# Shaping a minibinder against a Hymenobacter DUF3168 protein

A phenylalanine on one strand of the target stands out in this site, which also takes in neighboring loops and a helix. The target is a DUF3168 domain-containing protein from Hymenobacter, possibly just one domain of it, and the binder is a helical protein of 93 residues.

Target: MPSVDLVLQKALYGTLSTAGLTFNGNPVSVYANVPPTAGAPYVVLDQISTVPLNGNVACKHWESVFQLTVLTAFEVAGQVSDLPGLDIQGQIMAALDDQYLPLTDGFQMHPIQVSQTRKLSRFTQNSVEVLRYITLKMRVYQEKNRDE

Starting binder: GMTPEEFLEEYKEELEEDLEELYEEVGDEVSIEEAKEFVEKFYGFEASDEIAEAFIELYNLYLETQDKELFAANFAIVYVINKEEYEYYHHHH

Computed backbone of the complex, before any changes:
Amino acid sequence: MPSVDLVLQKALYGTLSTAGLTFNGNPVSVYANVPPTAGAPYVVLDQISTVPLNGNVACKHWESVFQLTVLTAFEVAGQVSDLPGLDIQGQIMAALDDQYLPLTDGFQMHPIQVSQTRKLSRFTQNSVEVLRYITLKMRVYQEKNRDE
Amino acid sequence: GMTPEEFLEEYKEELEEDLEELYEEVGDEVSIEEAKEFVEKFYGFEASDEIAEAFIELYNLYLETQDKELFAANFAIVYVINKEEYEYYHHHH
Repeated sequence: MPSVDLVLQKALYGTLSTAGLTFNGNPVSVYANVPPTAGAPYVVLDQISTVPLNGNVACKHWESVFQLTVLTAFEVAGQVSDLPGLDIQGQIMAALDDQYLPLTDGFQMHPIQVSQTRKLSRFTQNSVEVLRYITLKMRVYQEKNRDE
Repeated sequence: GMTPEEFLEEYKEELEEDLEELYEEVGDEVSIEEAKEFVEKFYGFEASDEIAEAFIELYNLYLETQDKELFAANFAIVYVINKEEYEYYHHHH
């Protein structure tokens, strides 16, 4: 029986990978592990925590927190605009906020709650990276198999 | 709006001079309030704590590199991003 973390990560990754995220009409990749060859823009999926909650006789319950990071990058000679990164964030929100994931292995959930968004700038030798963090709270339960 | 290249063409010399003055005044430690004061001079609008924190990170990069041109280039990029965001929210919300 897979863990709740594995089931959630597969469902999130699958949902985001098929959502058709775009940046100026071009596909945006989603990664759990960012390859060295990855170029901005992209989205990073991170598991943050899973806490068991008080269940009942019929169900086990958890609260899981995941974080998505939208990374965009800019150089002085390139086109600099914050709007496409905001648009990627908006596409993610449309796909996930107040939505259900297609969970497997008897797991079910309440709708996803986007609990926070945050923007951070990071500076490198040749570019400014803008990171937009989206925090997802998910209440997940699994029915105990007692019928039959 | 203004590109980072256009910002630098107009403001790079003043920006670099102000950076040197800031370093003489505060050395290694820039407060949120000092960062806001510096940024708001060029922005023309009130800076958030988030904007000030980004400036502090940029200032720390300057301390490590001693590269005023890198500072100015990165400042110009962040200016364009933040001004675009400001204008968007104040004209359509």

All structures and effects here come from computation, and none has been measured. Replacements are always in the binder. Each mutant is made from, and compared with, the best design so far, called the reference.

## p.Pro4Leu and p.Glu85Lys

Pro4, in helix 1, rests on target Val76 and Val80. Glu85, in helix 4, forms a salt bridge with target Lys119 but lies near target Asp82. What follows from leucine at 4 and a reversed charge at 85?

The mutant ranks far lower, with no reliable binding mode. Lysine may trade one repulsion for another, and leucine may fit the valines poorly.

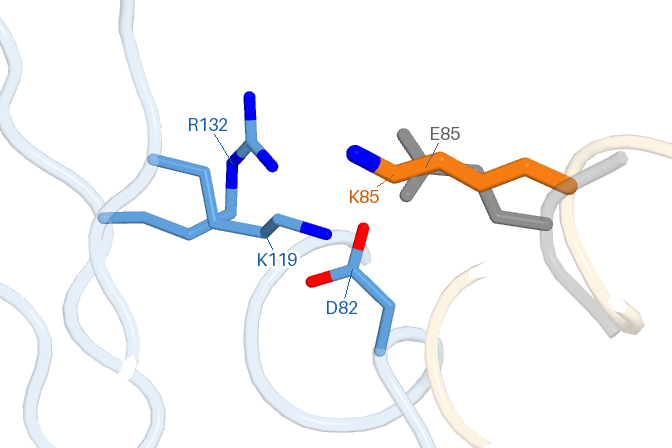
p.Glu85Lys near target Asp82, Lys119 and Arg132, with the old side chain gray, the new one orange and target residues blue. Here and below, any dashes link polar atoms that lie close in one sampled model; some don't hold up in repeat predictions, and the text doesn't count them.

## p.Glu50Leu and p.Asn74Asp

Glu50, in helix 3, grazes target Lys119, while Asn74, in helix 4, lies against target Phe123 and Val128. How does removing one acid and adding another fare?

It is computed to be strongly unfavorable, and the binder cannot be placed with confidence. A carboxylate beside nonpolar side chains is probably costly, though losing the acid near Lys119 could also matter.

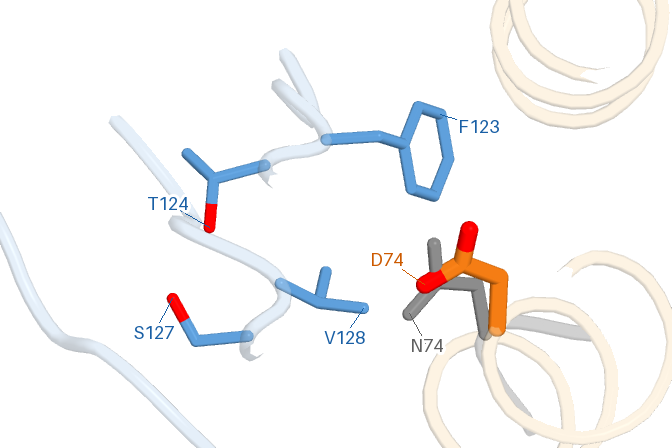
p.Asn74Asp overlaid on the reference pose, near target Phe123, Thr124 and Val128.

## p.Val26Gly and p.Leu61Phe

Val26, in helix 1, has no lasting target contact. Leu61, in helix 3, only brushes target Phe123 and Thr124. What do glycine and phenylalanine bring?

The mutant ranks higher and becomes the reference. Phe61 packs against both target residues, Gly26 stays out of contact, and binder Val78 loses touch with target Val128. The larger ring plausibly fills a gap, although its effect is not isolated.

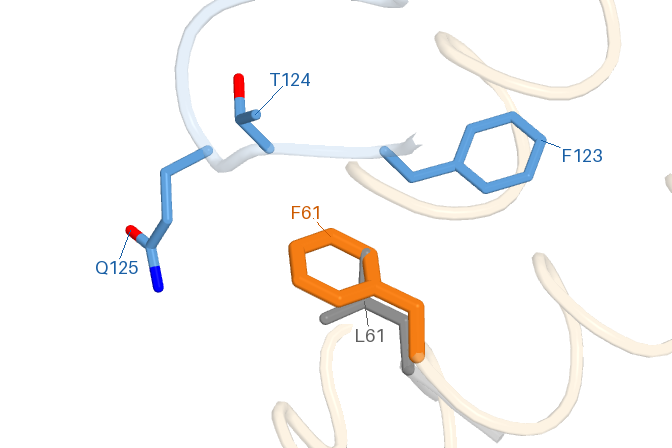
p.Leu61Phe beside target Phe123, Thr124 and Gln125.

## p.Leu58Glu and p.Ile77Val

Leu58, in helix 3, leans on target Phe123. Ile77, in helix 4, nestles among target Phe74, Glu75, Val76, Val80 and Val128. What happens with an acid at 58 and a shorter side chain at 77?

The pair ranks much lower and yields no dependable complex. Glutamate likely suits the aromatic ring poorly, and valine may leave a cavity.

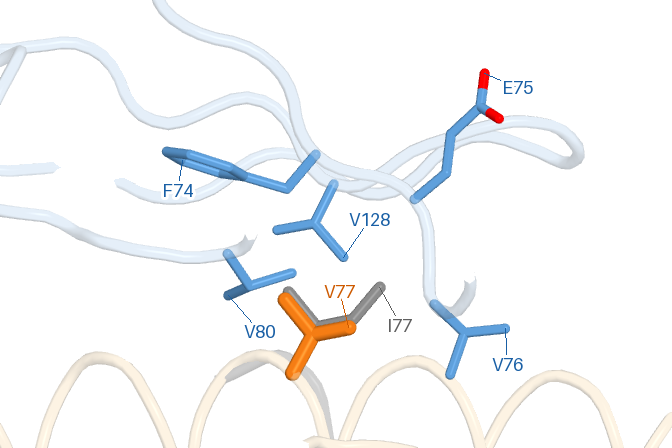
p.Ile77Val overlaid on the reference pose, among target Phe74, Val76, Val80 and Val128.

## p.Pro4Glu and p.Ile77Gln

Pro4 and Ile77 both touch target Val76 and Val80. What is the effect of making them polar?

The change is computed to be highly unfavorable, leaving the binder's position uncertain. Either polar group would probably give up water without finding a partner on this greasy patch.

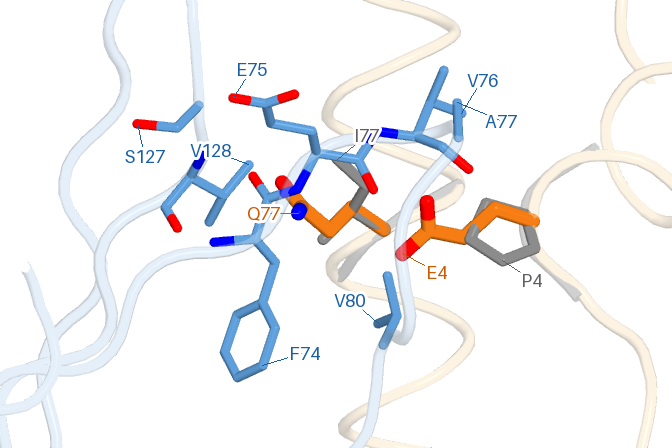
p.Ile77Gln and p.Pro4Glu overlaid on the reference pose, near target Phe74, Val76, Val80 and Val128.

## p.Glu5Lys and p.Glu57Arg

Glu5, in helix 1, skims target Val76 and Ala77, and Glu57, in helix 3, lies against target Phe123. How do two charge reversals compare with the reference?

They rank far lower, and no convincing arrangement emerges. Neither glutamate had a salt bridge to the target, so the contacts offer little explanation.

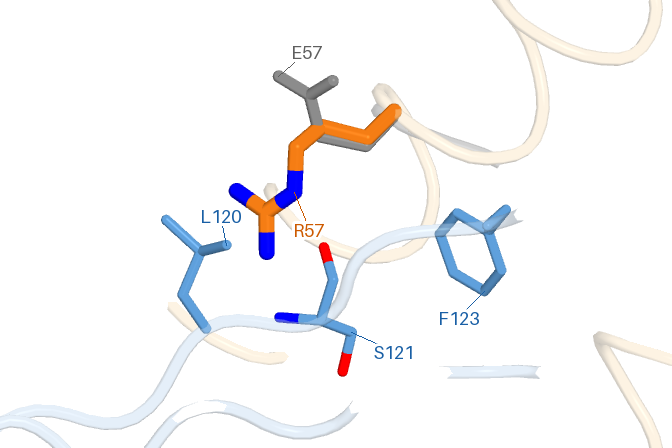
p.Glu57Arg overlaid on the reference pose, near target Leu120, Ser121 and Phe123.

## p.Ile77Met and p.Glu84Asp

Ile77 fills the patch around target Phe74. Glu84, in helix 4, hydrogen-bonds to target Ser81 and the backbone of Asp82, and touches Leu83. What comes of two replacements that preserve chemical class?

They are computed to be very unfavorable, with no trustworthy pose. Methionine lacks isoleucine's branched shape, and aspartate may be too short for the hydrogen bonds.

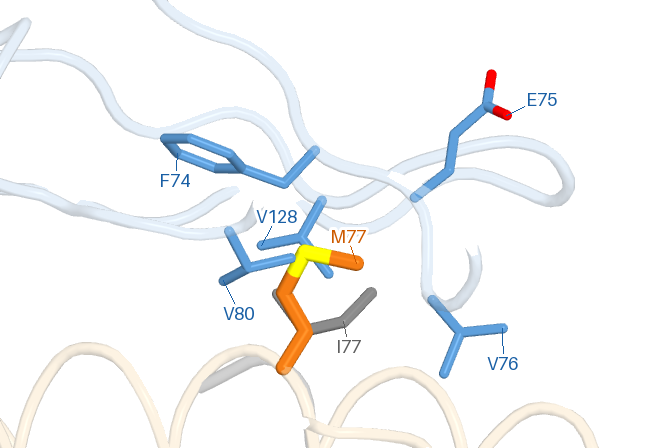
p.Ile77Met overlaid on the reference pose, among target Phe74, Val76, Val80 and Val128.

## p.Glu10Lys and p.Glu85Met

Glu10, in helix 1, makes no persistent target contact. Glu85 still sits between target Lys119 and Asp82. Where do lysine at 10 and methionine at 85 leave the design?

It ranks higher, and both replacements are carried forward. Met85 packs against target Asp82 and Leu83, while Lys10 remains off the interface. A neutral side chain plausibly avoids repulsion from either target charge and adds packing that offsets the lost salt bridge, though Lys10 may contribute.

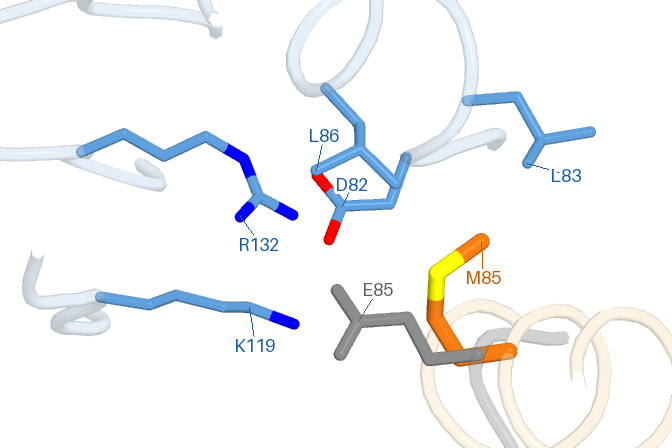
p.Glu85Met near target Asp82, Leu83, Leu86 and Lys119.

## p.Leu8Ile and p.Asn82Ala

Leu8, in helix 1, meets target Val76. Binder Asn82, in helix 4, now has only marginal contact with target Lys119. What do an isomer and a truncation do?

The mutant ranks much lower and has no well-defined placement. Branching near the backbone might disturb packing at 8, but these modest contacts do not readily explain so large a drop.

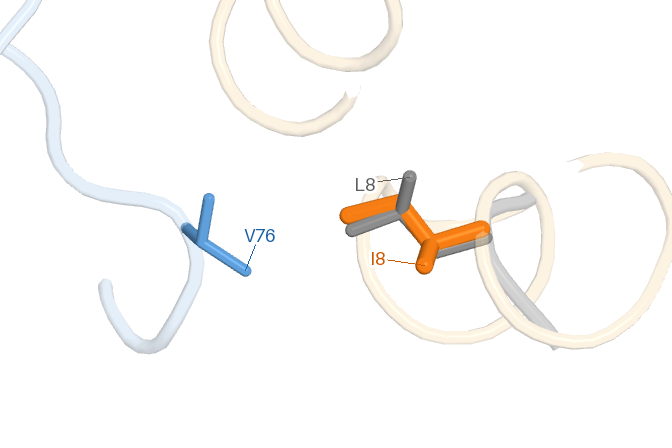
p.Leu8Ile overlaid on the reference pose, beside target Val76.

## p.Thr65Arg and p.Ala73Ile

Thr65, in helix 3, has no stable target contact, and Ala73, in helix 4, just reaches target Val76. How is extra bulk received?

It is computed to be strongly unfavorable, and the docking becomes uncertain. Isoleucine may crowd Val76 or the binder's own helices; an effect of arginine cannot be excluded.

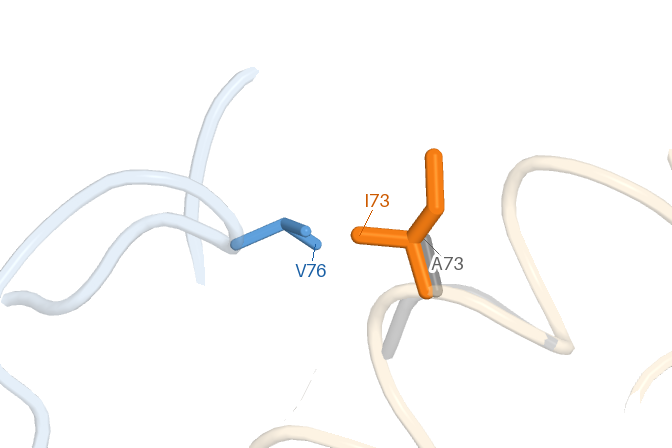
p.Ala73Ile overlaid on the reference pose, beside target Val76.

## p.Leu8Ala and p.Glu84Trp

Leu8 covers target Val76, and Glu84 hydrogen-bonds to target Ser81 and the Asp82 backbone. What results from shrinking one and enlarging the other?

The design falls far below the reference, without a credible complex. Alanine probably gives up packing, while tryptophan cannot accept hydrogen bonds as a carboxylate does.

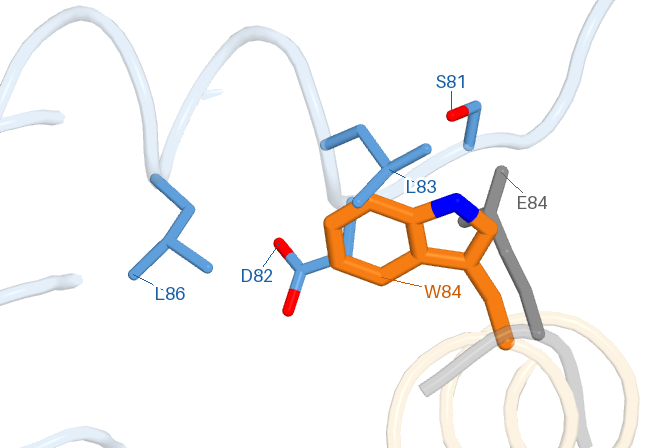
p.Glu84Trp overlaid on the reference pose, near target Ser81, Asp82, Leu83 and Leu86.

## p.Pro4Asn and p.Glu5Ala

Pro4 sits on target Val76 and Val80, and Glu5 now also rests on Val76. What do asparagine and alanine make of this corner?

The mutant ranks lower. Asn4 hydrogen-bonds to the backbone of target Val76, but Ala5 keeps no steady contact, and binder Ile77 loses target Phe74 and Glu75. The new bond apparently does not repay the lost packing.

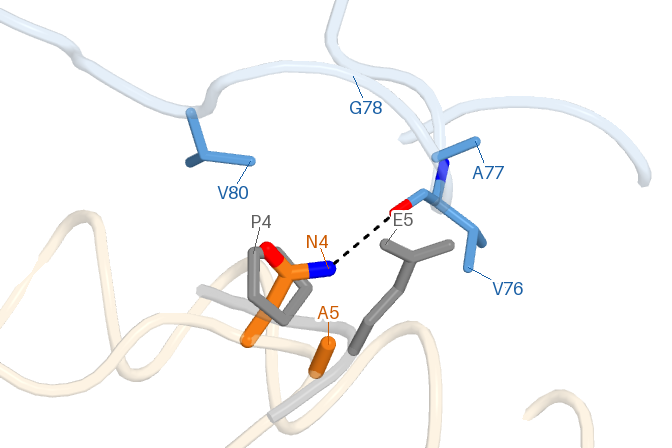
p.Pro4Asn and p.Glu5Ala near target Val76, Ala77 and Val80.

## p.Leu58Gln and p.Phe61Leu

Leu58 and Phe61 both press on target Phe123, with Phe61 also reaching Thr124. What follows from glutamine at 58 and a return to leucine at 61?

The combination is computed to be highly unfavorable, and no pose is secure. Since the starting design forms an interface with Leu61, suspicion falls more on polar Gln58, though both may contribute.

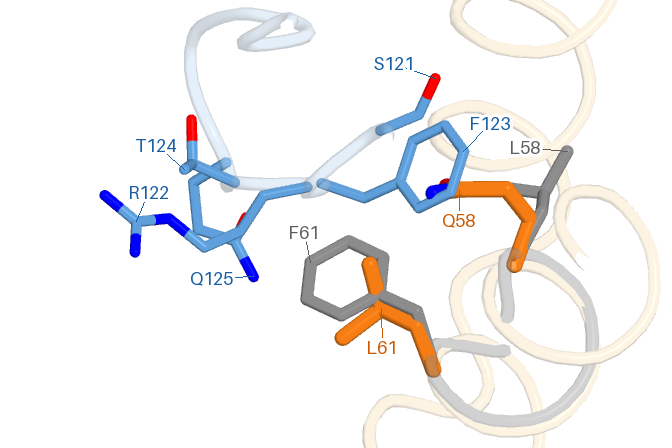
p.Phe61Leu and p.Leu58Gln overlaid on the reference pose, near target Phe123, Thr124 and Gln125.

## p.Glu57Leu and p.Phe61Met

Glu57 and Phe61 also share target Phe123. How do two aliphatic side chains fare there?

They rank far lower, with no reliable placement of the binder. Hydrophobicity alone seems insufficient: the ring may fit better at 61, or glutamate may have a role that its contacts do not reveal.

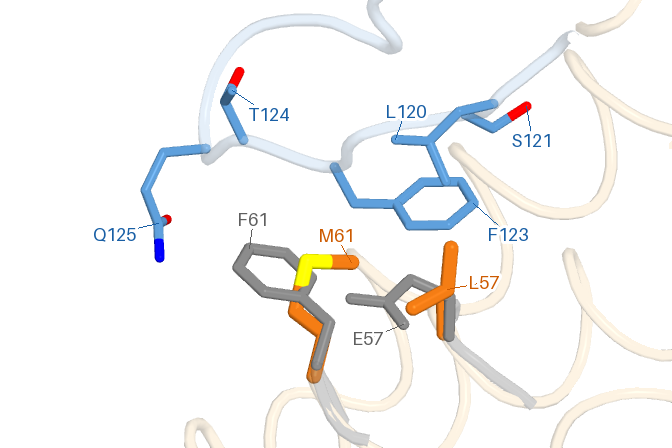
p.Phe61Met and p.Glu57Leu overlaid on the reference pose, near target Ser121, Phe123 and Thr124.

## p.Leu70Phe and p.Glu84Lys

Leu70, in helix 4, lies against target Gln125, and Glu84 engages target Ser81 and the Asp82 backbone. What do a ring and a positive charge produce?

The result is computed to be very unfavorable, and the complex is left undefined. Lysine cannot take over as a hydrogen-bond acceptor, and phenylalanine may be too bulky at 70.

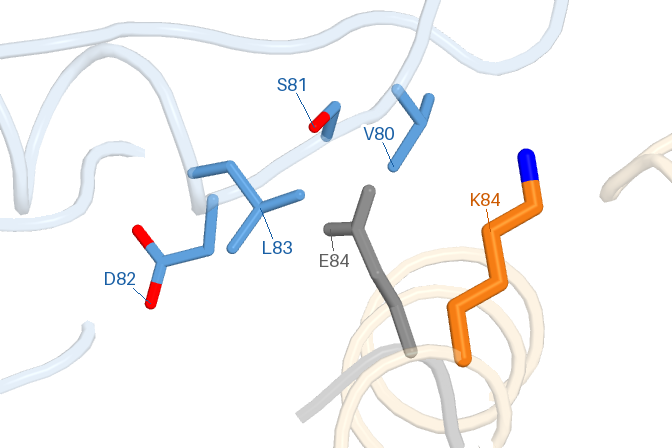
p.Glu84Lys overlaid on the reference pose, near target Ser81, Asp82 and Leu83.

## p.Asp18Leu and p.Asn74Gln

Asp18, in helix 1, has no lasting target contact, while Asn74 touches target Phe123 and Val128. What happens with leucine at 18 and a longer amide at 74?

The mutant ranks higher and becomes the reference. Gln74 keeps both contacts and hydrogen-bonds to the backbone of target Thr124; Leu18 stays off the interface. Binder Glu50 gains a salt bridge with target Lys119, and binder Tyr88 reaches target Leu86. Extra reach without added charge is a plausible cause, although Leu18 may act indirectly.

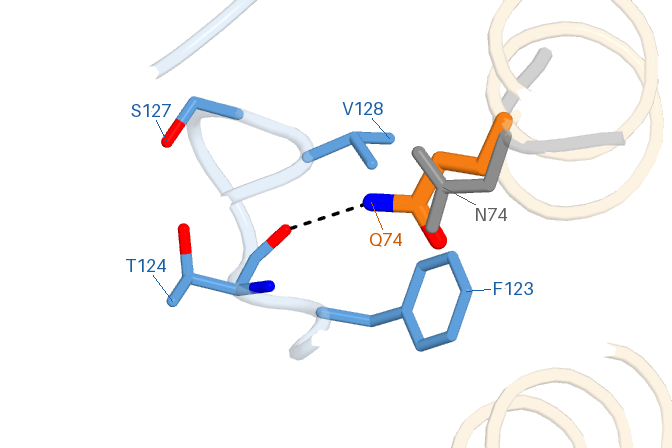
p.Asn74Gln near target Phe123, Thr124, Ser127 and Val128.

## What this target wants from a binder

That last mutant is the best overall, ranking far above the start with a confidently predicted interface. It carries p.Glu10Lys, p.Asp18Leu, p.Val26Gly, p.Leu61Phe, p.Asn74Gln and p.Glu85Met.

Final binder: GMTPEEFLEKYKEELEELLEELYEEGGDEVSIEEAKEFVEKFYGFEASDEIAEAFIELYNFYLETQDKELFAAQFAIVYVINKEMYEYYHHHH

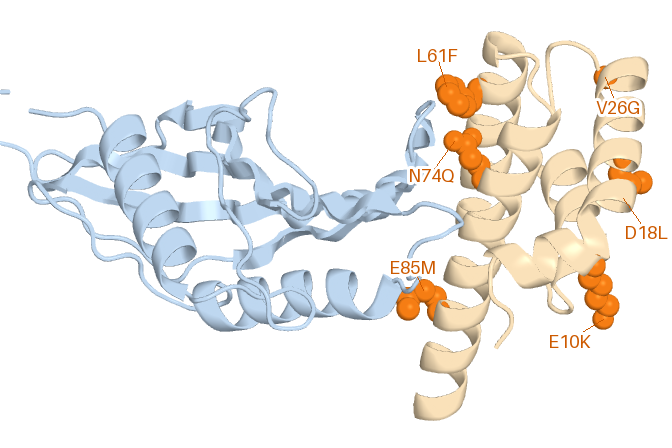
The final complex, with the target pale blue, the binder pale orange and side chains that differ from the start as orange spheres.

Because replacements come in pairs, single-position preferences are inferences. Around target Phe123, the predictions favor nonpolar Leu58 and Val78, aromatic Phe61, retention of Glu57, and a long neutral amide at 74 that reaches the Thr124 backbone. Nearby, Leu70 meets target Gln125.

On the patch formed by target Phe74, Val76 and Val80, they favor closely fitted nonpolar side chains: Ile77 at the center, supported by Pro4, Leu8, Val80 and Ile81 of the binder, with position 73 kept small. Along target Ser81 to Leu86, they favor Glu84 as a hydrogen-bond acceptor, with neutral Met85 and aromatic Tyr88 for packing. Glu50 complements target Lys119.

The predictions argue against polar residues at 4, 58 and 77, an acid at 74, reshaping Leu8 or Ile77, and shortening, enlarging or reversing the charge of Glu84.